# Side-chain replacements in a minibinder against a bacterial DUF86 domain-containing protein

A lone tryptophan sat in a loop of the target, a bacterial DUF86 domain-containing protein, beside a helical surface rich in isoleucine, leucine and phenylalanine. An 89-residue minibinder lay against this site with two helices.

Target sequence: MSKRNTKVLLNDIIFSIENIFSYTKNYDFLAFKNDRKTVDAVIRNLEIIGEASNKISADIKNDSEHIPWKQTV

Starting binder: DDDDKKRDKNKKFLKYAKNTARVADEQADEFKKLLDDDDDKKKKKKKRDPVAKKKSKKVSKPGEKRFNKLIDKLAEFKGLLYEYYILDD

Modelled complex:
């Protein structure tokens, strides 16, 4: 059982969100678009967010399914 | 009982996480297209024909608005993650 795994995924998402904020904080959109290194970094962090969010969704759903919904009459 | 409340919270979080994953993937794809455009412009110094690409400002307007919306959604999701993370002691 990996409650620990969920916390790692949450941390990854938070860290990746903060990275995106940091990378874009002082940029307007035009400056951001022209900084290819920064755009690439944001893309990587967005992919991390998407992957980790999908894994967390699966983990949460799995926990809910372990609760006995079905009743044997 | 508390189990029903916890289940509702998890369902809301699941919806938010799925939506965030989808929006993040879509935005990553849009930014990858920006990188492809930059490769096309790699030999464009400054003396590119301005008539050929009148003003990128028009094309970047929807992208800027969409990006700003993403930033707002990420801020909301981060707040939700902190609530979930702190509650899951």
């Amino acid at each position: 059982m990996s409650k620990r795994n969920t916390k790692v995924l949450l941390n990854d998402i938070i860290f990746s969100i903060e990275n995106i904020f940091s990378y874009t904080k002082n940029y307007d959109f035009l400056a951001f678009k022209n900084d290819r290194k920064t755009v690439d970094a944001v893309i990587r962090n967005l992919e991390i967010i998407g992957e980790a969010s999908n894994k967390i969704s699966a983990d949460i759903k799995n926990d809910s399914e372990h609760i006995p919904w079905k009743q044997t009459v | 009982d508390d189990d029903d409340k916890k289940r509702d919270k998890n369902k809301k979080f699941l919806k938010y996480a799925k939506n965030t994953a989808r929006v993040a993937d879509e935005q990553a794809d849009e930014f990858k297209k920006l990188l492809d455009d930059d490769d096309d412009k790699k030999k464009k110094k400054k003396k590119r024909d301005p008539v050929a690409k009148k003003k990128s400002k028009k094309v970047s307007k929807p992208g800027e608005k969409r990006f700003n919306k993403l930033i707002d959604k990420l801020a909301e999701f981060k707040g939700l993650l902190y609530e979930y993370y702190i509650l899951d002691d």

All structures were computed, and the effect of each replacement was judged from the modelled interface rather than measured. Each design was made from, and compared with, the best so far, termed the incumbent. Replacements were always in the binder.

## Tyr84 to Phe

Changing Tyr84 to Phe in helix 2 left predicted binding essentially unchanged. The tyrosine had rested against target Leu10, whereas phenylalanine found no steady partner, suggesting that this contact was dispensable. The starting binder remained the incumbent.

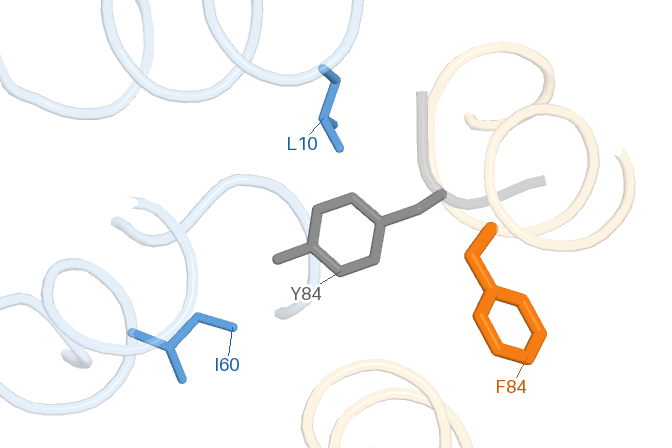
Tyr84 to Phe near target Leu10 and Ile60, with the old side chain gray, the new one orange and target residues blue. Dashes in these pictures mark polar contacts in a single prediction; the discussion ignores those that don't recur across predictions.

## Ala24 to Trp and Glu64 to Ile

The design combining Ala24 to Trp in helix 1 with Glu64 to Ile in helix 2 ranked lower and was discarded. Ala24 had contacted target Leu46, and Glu64 target Phe29. Neither new side chain could be placed reliably, so crowding by the bulky indole was only a possible explanation.

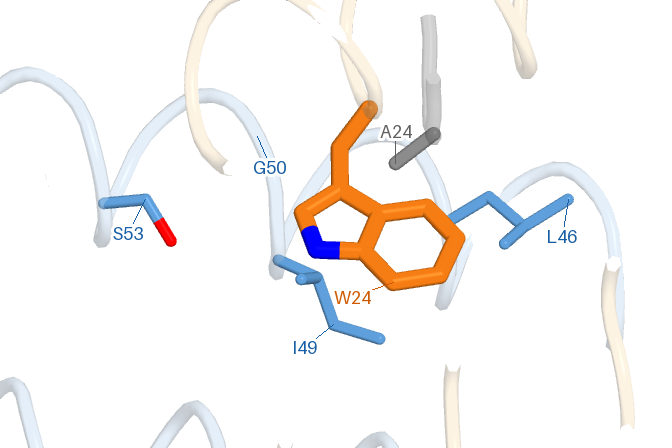
Ala24 to Trp near target Leu46, Ile49, Gly50 and Ser53.

## Ala28 to Met

With Ala28 to Met in helix 1, the design ranked about level and was not kept. Alanine had touched target Leu46; methionine instead reached target Ile43 and Glu47, while binder Lys32 lost its salt bridge to that glutamate. The gain and loss may have offset each other.

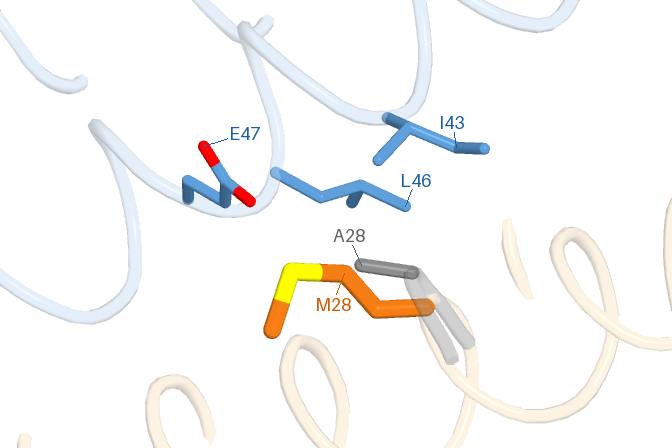
Ala28 to Met beside target Ile43, Leu46 and Glu47.

## Ala17 to Leu and Ser60 to Val

Ala17 to Leu in helix 1 and Ser60 to Val in a loop made little difference to predicted binding, and the incumbent stood. Alanine had grazed target Ser53 and Ser57. Leucine settled against target Ser53 and Ile56, but binder Phe13 lost the latter contact, so packing appeared merely redistributed. Neither residue at binder position 60 engaged the target steadily.

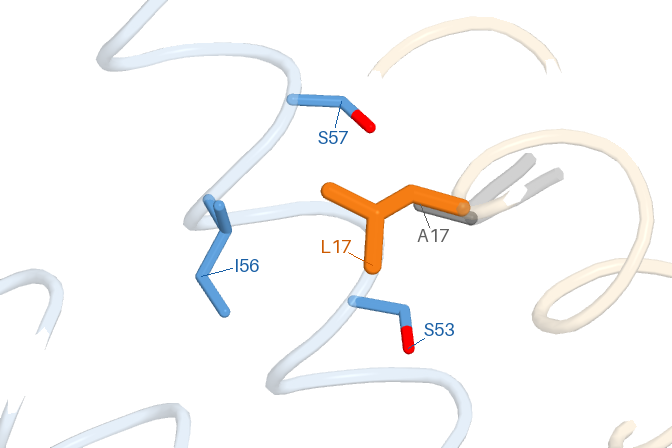
Ala17 to Leu with target Ser53, Ile56 and Ser57.

## Leu14 to Lys

Leu14 to Lys in helix 1 greatly improved predicted binding, and this design became the incumbent. Leucine had contacted target Ser57; lysine kept that contact and extended to target Ile60 and Lys61. No salt bridge appeared. Lysine may have suited this edge of the site because its methylene chain can pack while its charged tip remains in water.

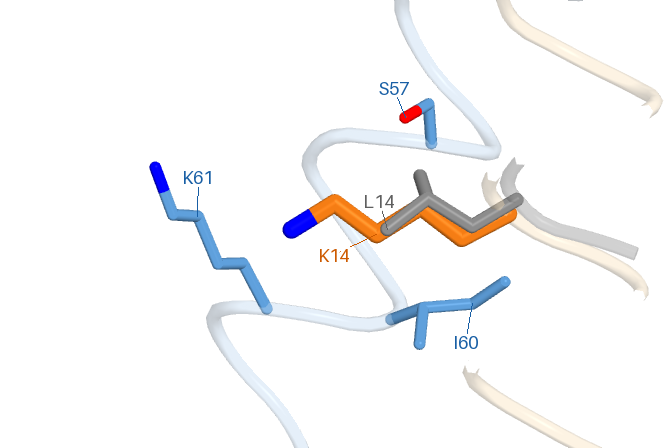
Leu14 to Lys alongside target Ser57, Ile60 and Lys61.

## Leu34 to Phe and Lys58 to Pro

Predicted binding held steady after Leu34 to Phe at the end of helix 1 and Lys58 to Pro in a loop, and neither was retained. Phenylalanine kept leucine's contact with target Lys33 and added target Phe29, while binder Phe31 traded target Val39 for that same ring. Binder position 58 had no steady partner before or after.

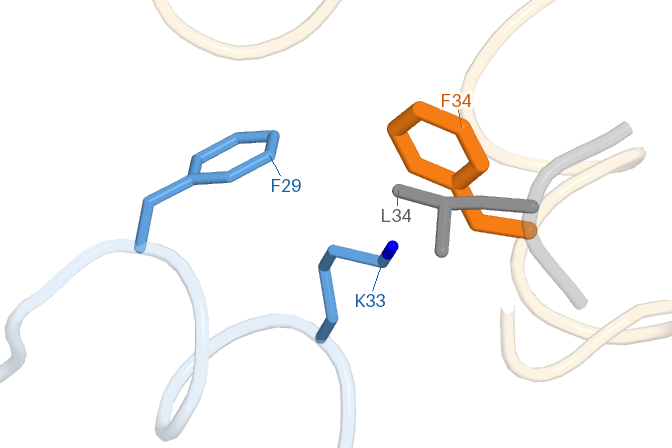
Leu34 to Phe near target Phe29 and Lys33.

## Leu35 to Phe and Ser60 to Asp

A design with two loop replacements, Leu35 to Phe and Ser60 to Asp, ranked higher and became the incumbent. Like leucine, Phe35 lay against target Arg36 and Val39. Asp60 formed a salt bridge with target Lys33, where serine, and earlier valine, had found no partner. The charge pair was a plausible contributor, but its effect could not be separated from that of the broader aromatic side chain.

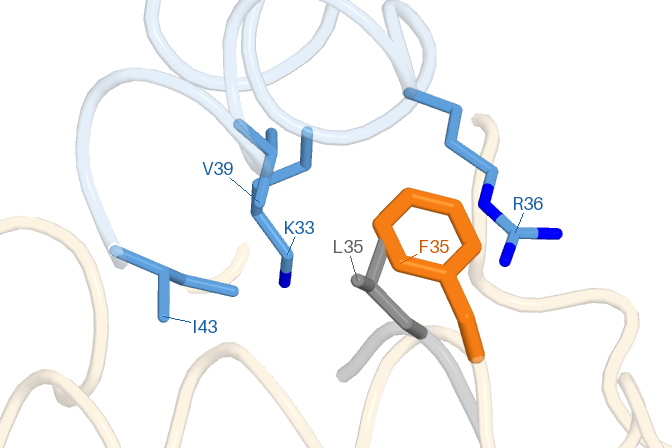
Leu35 to Phe with target Lys33, Arg36, Val39 and Ile43.

## Tyr82 to Phe and Asp89 to Pro

Tyr82 to Phe in helix 2, paired with Asp89 to Pro at the C terminus, gave a similar rank and was not carried forward. Phenylalanine lost the tyrosine's marginal contacts with target Ile14 and Glu18. Proline only brushed target Lys3, where aspartate had been unengaged, so little packing was at stake at either position.

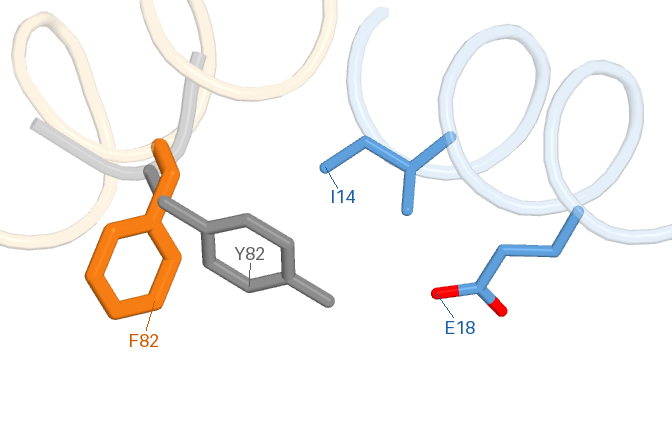
Tyr82 to Phe near target Ile14 and Glu18.

## Tyr84 to Leu

Tyr84 to Leu left predicted binding about the same and the incumbent in place. By this stage the tyrosine lay against target Trp69, and leucine did likewise. That contact apparently did not require a second aromatic ring.

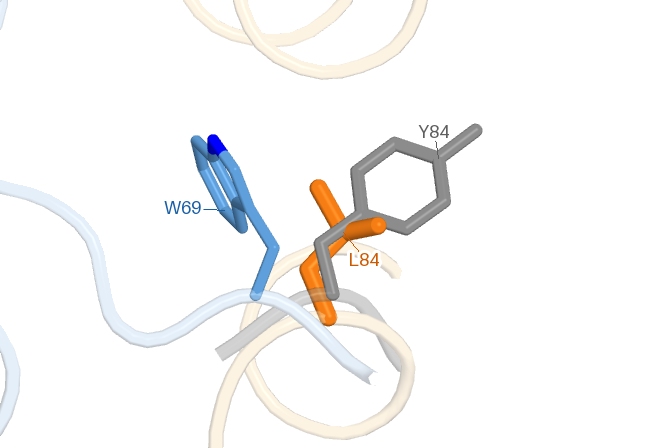
Tyr84 to Leu beside target Trp69.

## Asp38 to Val

The loop replacement Asp38 to Val had no clear effect on rank and was dropped. Valine gave up the salt bridge to target Arg36, but neighbouring binder Asp39 took it over, which probably cushioned the loss.

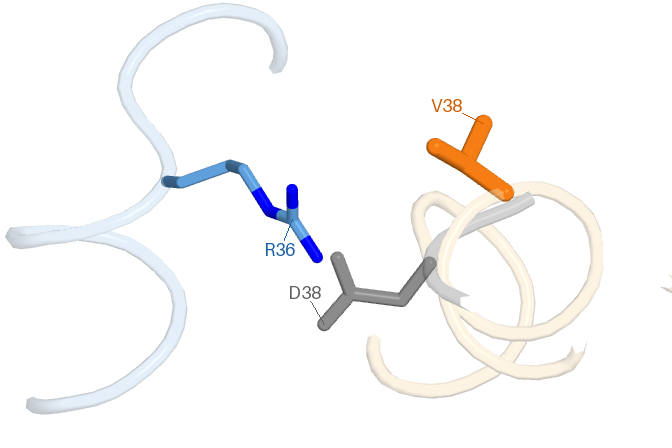
Asp38 to Val near target Arg36.

## Lys32 to Glu and Asp88 to Ser

After Lys32 to Glu in helix 1 and Asp88 to Ser in helix 2, predicted binding was effectively unchanged, and the incumbent stayed. Glu32 preserved packing with target Ile43 but turned a salt bridge with target Glu47 into a close pair of like charges. Binder position 88 remained unengaged. The contacts did not explain why the reversal was tolerated.

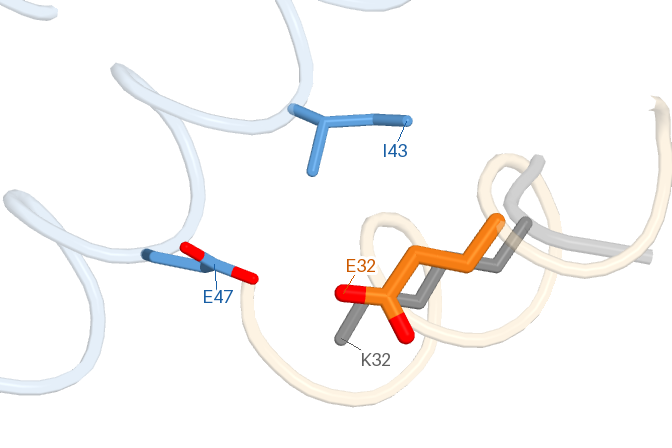
Lys32 to Glu with target Ile43 and Glu47.

## Tyr82 to Leu

The Tyr82 to Leu design ranked alongside the incumbent without displacing it. Tyrosine had skimmed target Ile14 and Glu18, and leucine made similarly faint contact with target Ile14 and Lys70. As with phenylalanine, the result suggested a permissive position.

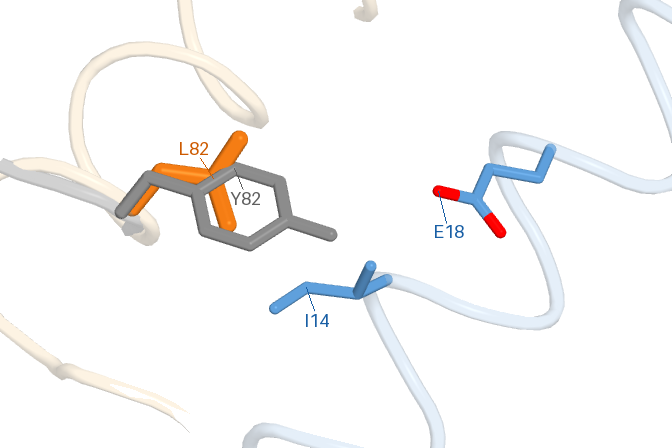
Tyr82 to Leu near target Ile14 and Glu18.

## Lys9 to Ala and Ala24 to Ile

Together, Lys9 to Ala and Ala24 to Ile in helix 1 reduced predicted binding and were rejected. Neither residue at binder position 9 had a steady contact, and isoleucine met the same target residues as alanine, Leu46 and Ile49. Both designs enlarging Ala24 had thus ranked lower, suggesting limited room, although each carried a second replacement.

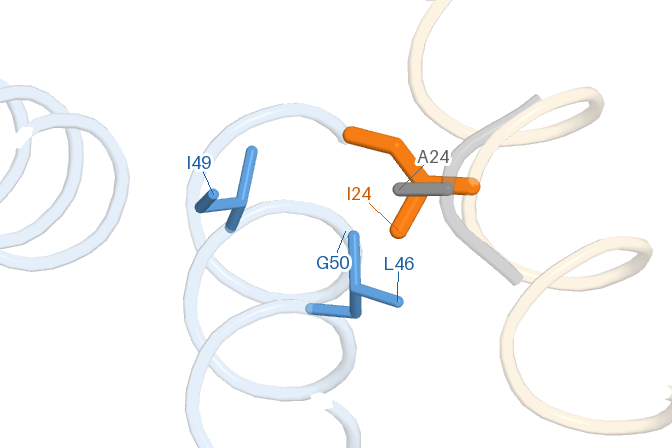
Ala24 to Ile beside target Leu46, Ile49 and Gly50.

## Tyr85 to Ile and Asp88 to Leu

Tyr85 to Ile and Asp88 to Leu, near the end of helix 2, improved predicted binding and were both carried forward. Isoleucine kept the tyrosine's contact with target Leu10 but not with target Ile67. Leu88 packed against target Thr6 and Lys7, where aspartate, and earlier serine, had made no steady contact. The longer nonpolar face may have helped, though the replacements were not isolated and other contacts shifted, with binder Tyr82 gaining a hydrogen bond to target Glu18.

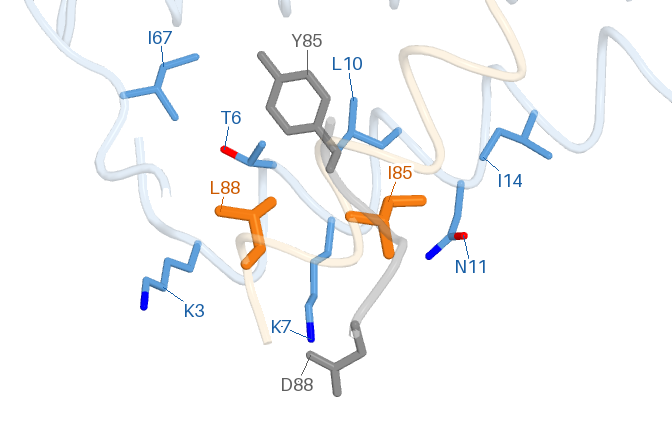
Tyr85 to Ile and Asp88 to Leu among target residues including Thr6, Lys7, Leu10 and Ile67.

## Ala17 to Val and Phe67 to Tyr

Pairing Ala17 to Val in helix 1 with Phe67 to Tyr in helix 2 lowered the rank, so neither was kept. Valine exchanged target Ser57 for Ser53 and Ile56. Tyrosine retained target Thr24 and Phe29, added target Asp28 and Phe32, and hydrogen-bonded to the backbone of target Tyr27. Meanwhile, binder Lys9 and Asn10 lost their hold on target Ile67 and Trp69, which may have outweighed the local gains.

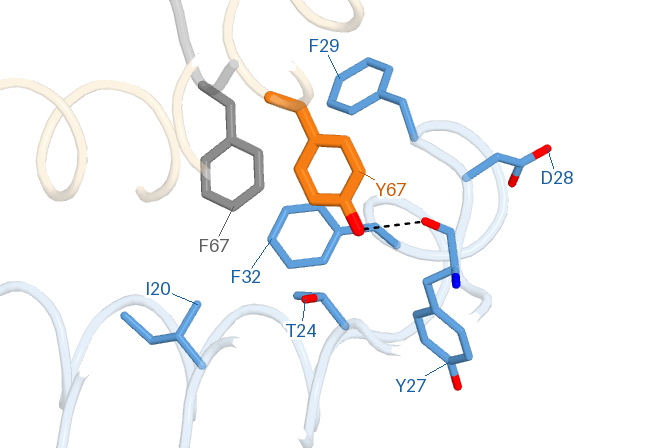
Phe67 to Tyr near target Thr24, Tyr27, Asp28, Phe29 and Phe32.

## Phe67 to Tyr and Phe77 to Leu

With Phe67 to Tyr and Phe77 to Leu, both in helix 2, predicted binding was sharply reduced, and the incumbent stood. Tyrosine repeated its previous contacts, and packing with the target's tryptophan loop was again lost. Phe77 had spanned target Ile13 and Ser53, whereas leucine reached only target Ile17; binder Phe13 also left target Ile56. The steeper fall suggested that the Phe77 ring filled space between target helices, although its replacement was not tested alone.

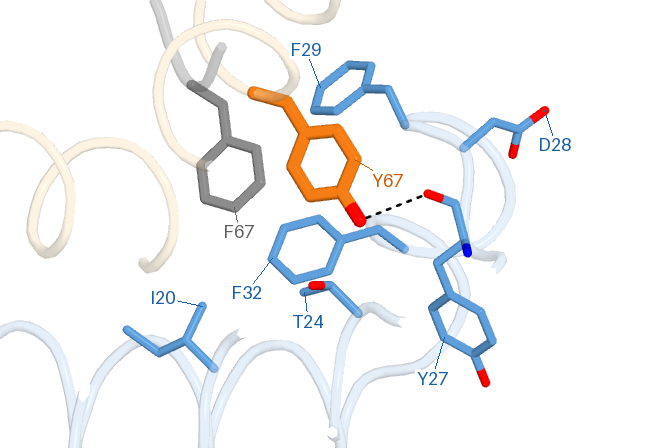
Phe67 to Tyr with target Ile20, Thr24, Tyr27, Asp28, Phe29 and Phe32.

## The resulting binder

The best design combined Leu14 to Lys, Leu35 to Phe, Ser60 to Asp, Tyr85 to Ile and Asp88 to Leu. It ranked far higher than the start, and its interface was predicted with confidence.

Final binder: DDDDKKRDKNKKFKKYAKNTARVADEQADEFKKLFDDDDDKKKKKKKRDPVAKKKSKKVDKPGEKRFNKLIDKLAEFKGLLYEYIILLD

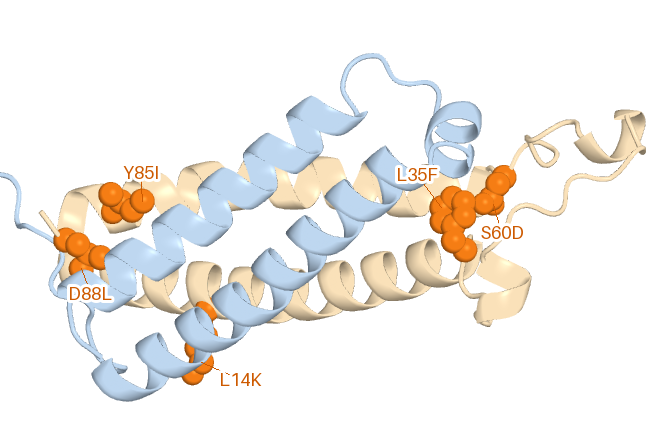
The final complex, with the target pale blue, the binder pale orange and side chains differing from the start as orange spheres.

## What the predictions favored

The modelled interface rested on a nonpolar core. Binder Phe31 sat among target Phe29, Phe32, Val39, Val42, Ile43 and Leu46, while binder Phe67, Ile71, Leu74, Phe77 and Leu81 covered the stretch from target Ile13 to Phe29. Both binder helices met target Trp69.

Around this core, the predictions most clearly favored lysine over leucine at binder position 14. They also favored two binder pairs: aromatic Phe35 with an acidic residue 60 facing target Lys33, and aliphatic side chains at 85 and 88. Binder positions 82 and 84 accepted phenylalanine or leucine without benefit.

On the evidence of paired replacements, the changes to avoid in the binder were enlarging Ala24, adding a hydroxyl to Phe67 and shrinking Phe77. Extra local contacts were no guarantee of better predicted binding, particularly when contacts with the tryptophan loop were lost.